# A helical minibinder against a bacterial GNAT family N-acetyltransferase

The starting design is a 69-residue minibinder that lays two helices and a short C-terminal tail against a largely helical face of its target, a bacterial GNAT family N-acetyltransferase.

Starting design: MTEEEREERYKLARDVAREMNEEFDELLELIKEKNPDLTDEEFKELKKIQQKILFKPIRKLFDILGLNQ

Target: MKHKGTVLLETDRLILRKFEYTDSIDMFKNWGSDDKVTKYLSWQTHRDIKDSEEILNLWISKYEDISDYNWVIELKDIKEAIGNISIVKLEDANEACEIGYCISSQYWNKGITTEAFKAIIKYLFEEVGMNRICAKHDIDNVASGKVMQKCGMTYEGTLREVQIRNNRYSSLAVYSILKREWKN

All structures described here are computed models, and every binding outcome is a prediction drawn from them rather than a measurement.

On binder helix 1, E7 forms a salt bridge with target K29, Y10 rests against target F28 and K29, and R14 pairs with target D26. On helix 2, Q51 and F55 lie against target Y21, I58 and F62 cover a hydrophobic patch made of target I25, F28 and I49, and R59 pairs with target E53. The tail residues N68 and Q69 hydrogen-bond to target S33 and to the target stretch from R47 to I49. Each round applies one or more swaps to the best design so far.

## Helix 1 and the tail around target F28

Round 1 makes the swap Y10F, which is predicted to be harmless, ranking about level with the start. The phenylalanine ring meets target F28 and K29 just as the tyrosine does, which suggests that the hydroxyl adds little here. Nearby, binder R14 loses its hydrogen bond to the backbone of target K79. The starting design is retained.

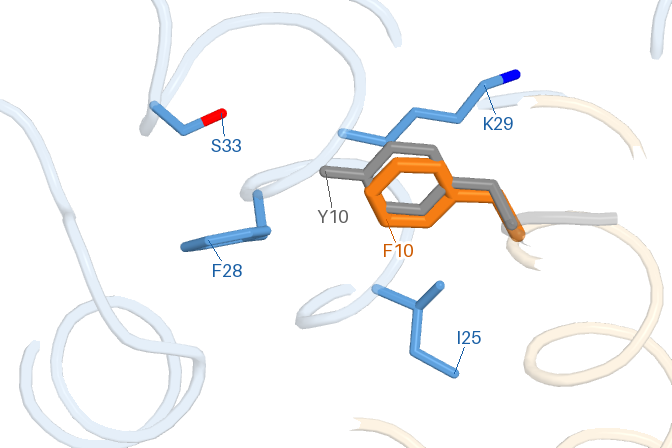
Y10F is shown beside target I25, F28, K29 and S33, with the old side chain in gray, the new one in orange and target residues in blue. Each close-up shows one of several predicted models, with close polar atoms joined by dashes; the description keeps to bonds found in a majority of the models.

In round 2, N68L scores far below the start and is discarded. The asparagine hydrogen-bonds to target D48 and to the backbone of target I49, and a leucine side chain can do neither. Losing this polar anchor is a plausible cause, but the variant cannot be placed reliably on the target, so its own contacts are unknown.

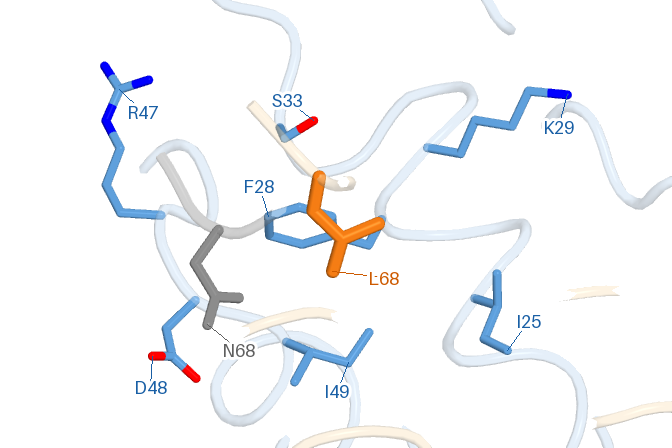
N68L is shown with the variant laid onto the earlier design's pose, near target F28, R47, D48 and I49.

## The two helices across the target face

Round 3 combines E7V, F55K and R59K, and is expected to reduce affinity sharply. Binder V7 cannot keep the salt bridge to target K29. Binder K55 still touches target Y21 but leaves target E53, while binder K59 gives up the arginine's contacts with target I49, K50 and E53 to pair with target D48. The loss of both an aromatic surface and established charge pairs probably matters, although no single swap can be blamed. None is kept.

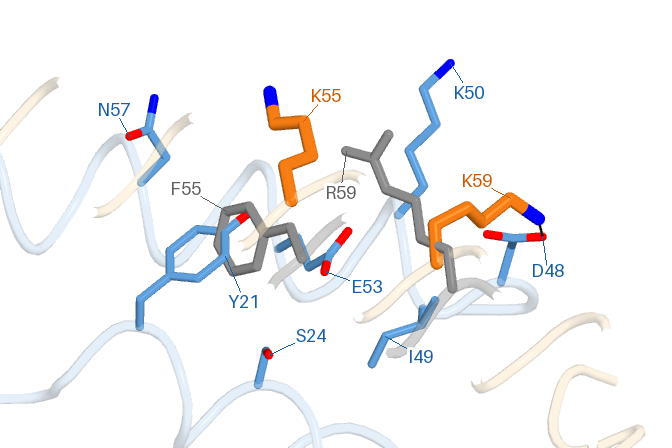
R59K and F55K are shown among target Y21, D48, I49, K50 and E53.

With Q51R, I58T and F62M, round 4 ranks lower than the start, which stays in place. Binder R51 still hydrogen-bonds to target Y21 but loses target T22, and binder T58 remains against target I25. Methionine at binder position 62 reaches target I25 and I49 but not F28, which also loses its contact with binder Y10. Thinner coverage of the hydrophobic patch is a reasonable explanation for the set.

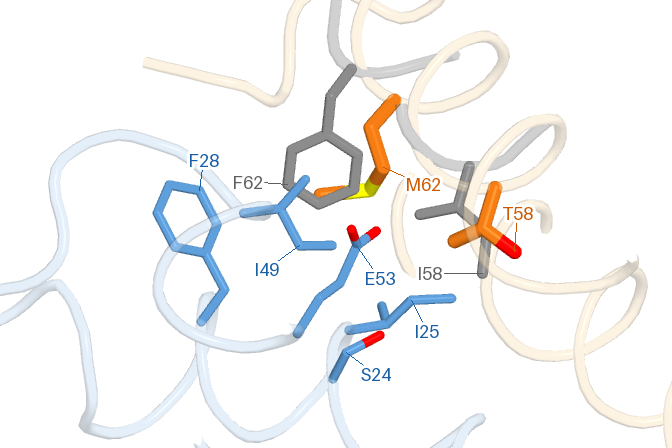
F62M and I58T are shown with target I25, F28 and I49.

Round 5 introduces E7K, L38V and Q51M, a combination predicted to be harmful and not carried forward. E7K replaces the acidic partner of target K29 with a like charge, and the salt bridge disappears. Binder M51 exchanges the glutamine's hydrogen bond to the target Y21 backbone, and its contact with target T22, for a place against target Y21 and N57. Binder position 38 has no lasting target contact in either form. The charge reversal is a likely contributor, but this round does not isolate it.

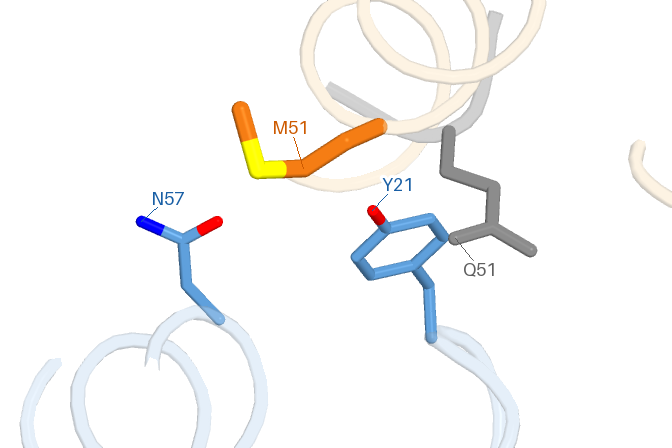
Q51M is shown beside target Y21 and N57, with the old binder laid onto the new pose.

The swaps in round 6 are R14H, R59H and N68I; the variant ranks far worse and is dropped. Modelling yields no dependable placement, so only the old contacts offer clues. Histidine is shorter than arginine and mostly uncharged, making it a poor substitute in the salt bridges to target D26 and E53. Isoleucine lacks the amide with which binder N68 bonds to the target. Both helices and the tail may therefore lose an anchor at once.

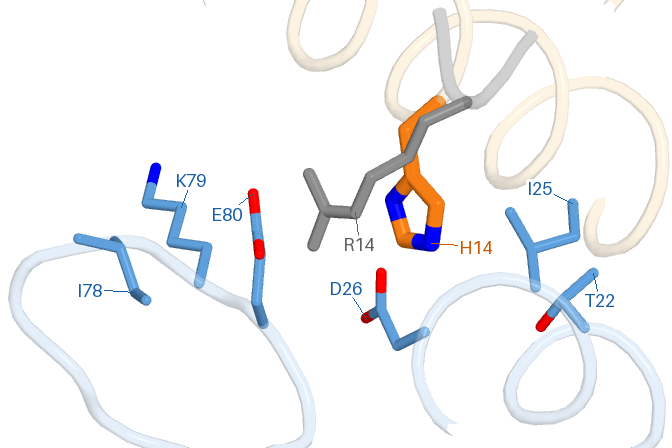
R14H is shown near target T22, D26, K79 and E80.

Round 7 brings together Y10F, L54V and R59E, and scores above the start. Binder F10 keeps the ring contacts with target F28 and K29. Where binder L54 only grazes target T22, V54 sits against both target Y21 and T22. Binder E59 still touches target K50 and E53, but it loses target I49 and turns the salt bridge with E53 into a close approach of like charges.

Elsewhere, new salt bridges join binder R18 to target D26 and binder K44 to target E64. These pairs and the closer fit of the valine may outweigh the apparent cost at position 59, whose contacts do not explain the gain. All three swaps are carried forward.

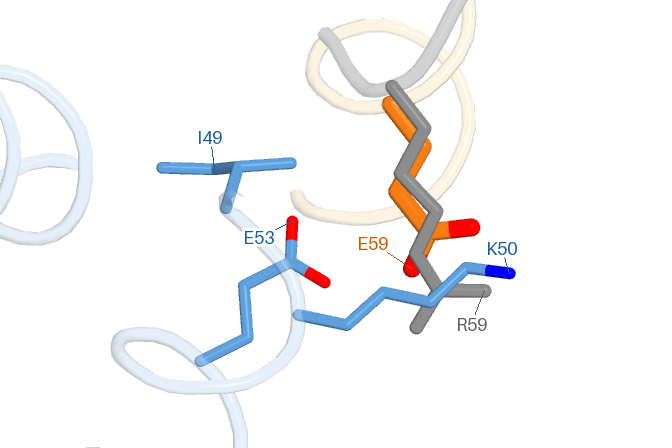
R59E is shown with target I49, K50 and E53.

## The edge at target E20 and Y21

D25K, the sole swap in round 8, is expected to enhance affinity and joins the best design so far. The original aspartate has no stable contact with the target, whereas the longer, positively charged lysine forms a salt bridge with target E20. Binder Q50 also comes to rest against target Y21. The gain probably comes from extending the interface to an acidic residue at its edge.

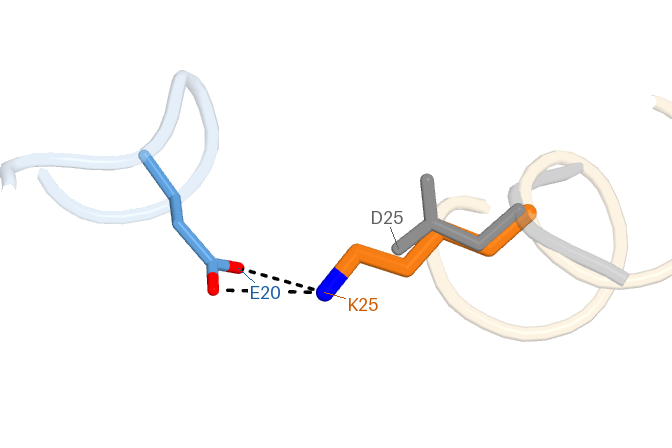
D25K is shown with target E20.

Round 9 tests Q51M alone, and it ranks about the same as the best design so far, so it is not adopted. In this background, binder Q51 lies against target Y21 and hydrogen-bonds to target N57. Methionine touches both without the hydrogen bond, so packing appears to be an adequate substitute. This points toward the other swaps as the source of the loss in round 5, although the background differs.

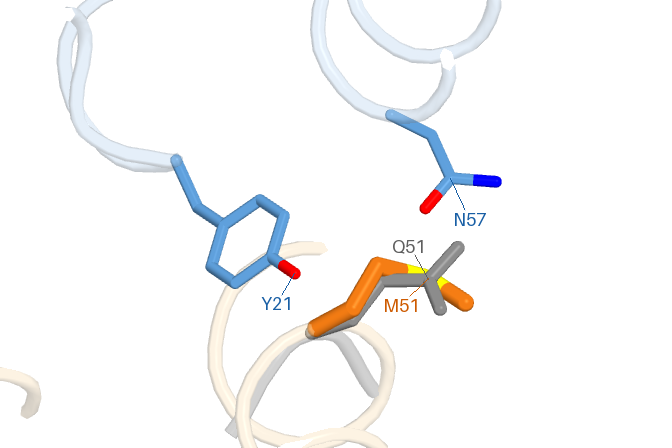
Q51M is shown next to target Y21 and N57.

## The tail, the hydrophobic patch and the supporting helices

In round 10, E7Y, E59I and Q69N together score below the best design so far and are set aside. Binder Y7 touches target K29 and hydrogen-bonds to target E80, but offers no salt bridge. Binder I59 keeps the contacts with target K50 and E53. The shorter N69 in the tail retains a hydrogen bond to target S33 and the backbone pairing with target R47, yet loses the glutamine's other contacts with both. Any relief from removing the like charge at position 59 seems too small to offset the other changes.

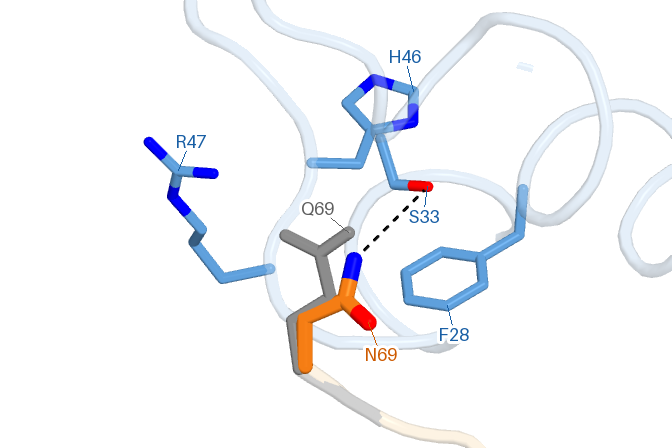
Q69N is shown among target F28, S33, H46 and R47.

Round 11 makes the swap M20L, with essentially no change in rank. Neither side chain engages the target consistently, which fits a neutral exchange of similar hydrophobic residues. The hydrogen bond from binder Q51 to target N57 drops out, again suggesting that it is dispensable. The binder keeps M20.

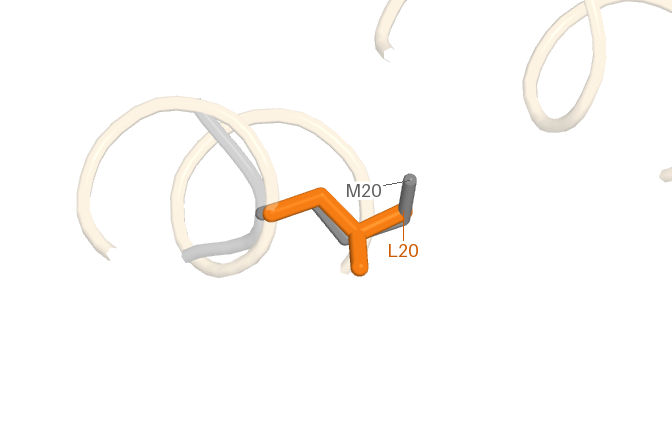
M20L is shown with no target residue close enough to be drawn.

V54S, N68Q and Q69S make up round 12 and are predicted to be harmful. The small, polar S54 of the binder no longer reaches target Y21 and T22. In the tail, Q68 holds the bond to the target I49 backbone but loses the one to target D48, while S69 keeps the backbone pairing with target R47 but no longer bonds to target S33. The tail thus stays in place with poorer hydrogen bonding, which suggests that side-chain length matters there, though the lost valine could also account for the result. The swaps are not kept.

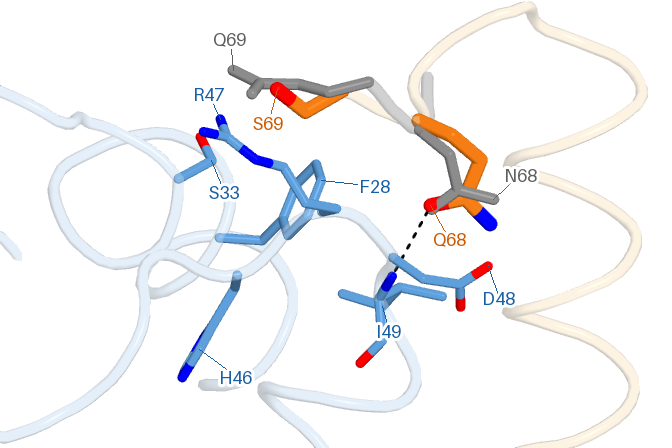
Q69S and N68Q are shown with target F28, S33, R47, D48 and I49.

Round 13 tries Q51Y, F55K and F62W, and ranks worse, leaving the best design so far unchanged. Binder Y51 spreads over target Y21, E53 and N57, and binder W62 meets the same target I25, F28 and I49 as the phenylalanine. Binder K55 keeps target E53 but loses target Y21, and binder Q69 loses its backbone pairing with target R47. As in round 3, lysine may be a poor replacement for the ring at position 55, although the bulkier aromatics could also disturb the fit.

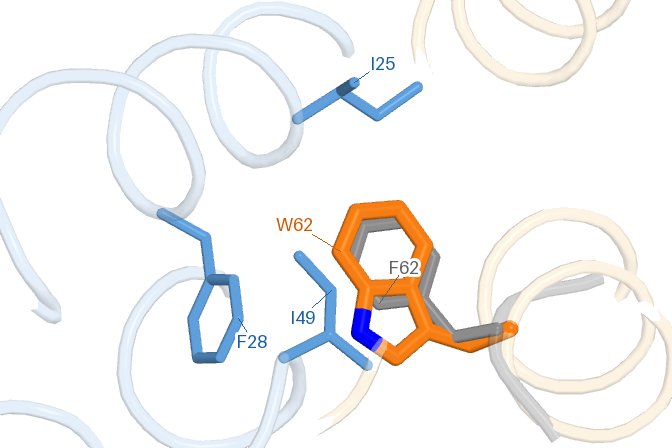
F62W is shown against target I25, F28 and I49.

For round 14, the swaps E7D, F10L and A13P are expected to reduce affinity, and none is retained. The shorter binder D7 only brushes target K29 instead of forming a salt bridge, and binder L10 keeps target K29 but loses target F28. Binder position 13 remains marginal to target I25, but proline lacks the backbone NH that a helix needs and may distort helix 1. That would fit the loss of packing between binder R14 and target D26 and E80.

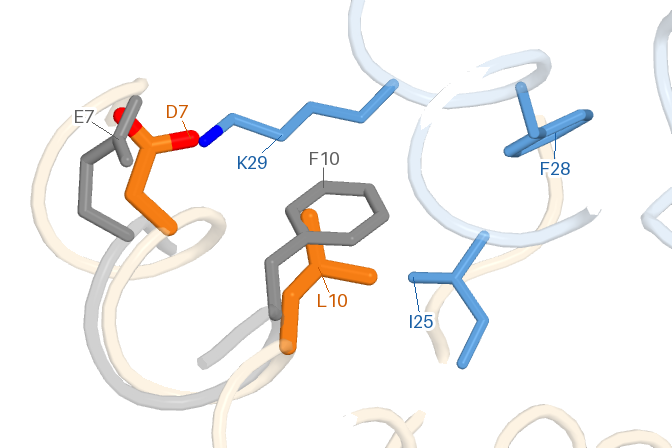
F10L and E7D are shown near target I25, F28 and K29.

## Target Y21 and N57 and the body of the binder

Round 15 combines F24L, F43Y and Q51M; the set ranks higher than the best design so far and is kept. Binder M51 again lies against target Y21 and N57, giving up the glutamine's hydrogen bond. Binder positions 24 and 43 make no persistent target contact before or after. Because Q51M alone is neutral in this same background, the gain presumably involves one or both of the other swaps, perhaps through the binder's own packing. The interface contacts do not explain it.

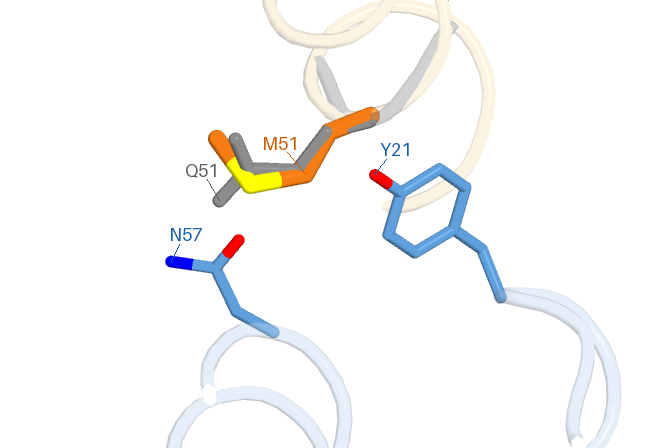
Q51M is shown alongside target Y21 and N57.

## The interface as a whole

The round 15 design is the best overall and ranks far better than the start, with a confidently predicted interface. It carries Y10F, L54V and R59E from round 7, D25K from round 8, and F24L, F43Y and Q51M from round 15.

Final design: MTEEEREERFKLARDVAREMNEELKELLELIKEKNPDLTDEEYKELKKIQMKIVFKPIEKLFDILGLNQ

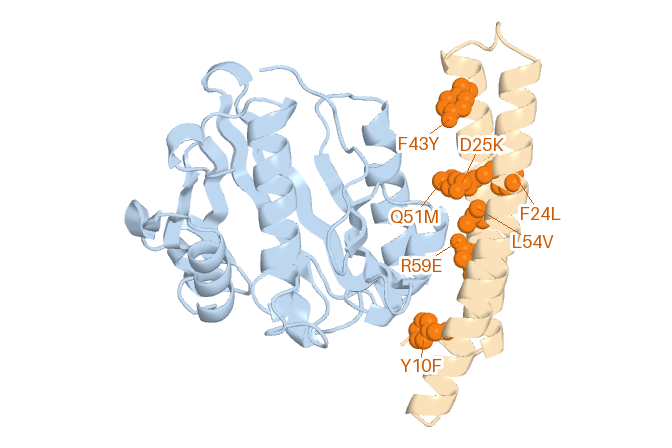
The final complex is shown with the target in pale blue, the binder in pale orange and the side chains that differ from the start as orange spheres.

The predictions favor a hydrophobic center. Binder I58 and F62 cover the patch of target I25, F28 and I49, and either phenylalanine or tyrosine at binder position 10 lies over target F28 and K29. Around target Y21, the favored binder has valine at 54 and phenylalanine at 55, while position 51 accepts glutamine or methionine.

Around this center, the predictions favor complementary charges with enough reach: binder E7 for target K29, binder R14 and R18 for target D26, binder K44 for target E64, and binder K25 for target E20, the only gain traced to a single swap. Binder position 59 need not be positive, despite lying beside target E53. In the tail, the amides of N68 and Q69 are preferred for hydrogen bonding to target S33, R47, D48 and I49.

The clearest thing to avoid is a hydrophobic residue at binder position 68. On the weaker evidence of combined swaps, the predictions also disfavor replacing binder E7, R14 or F62, putting lysine at 55, shortening the side chain at 69, placing small polar residues at 54 or 58, and introducing proline into helix 1.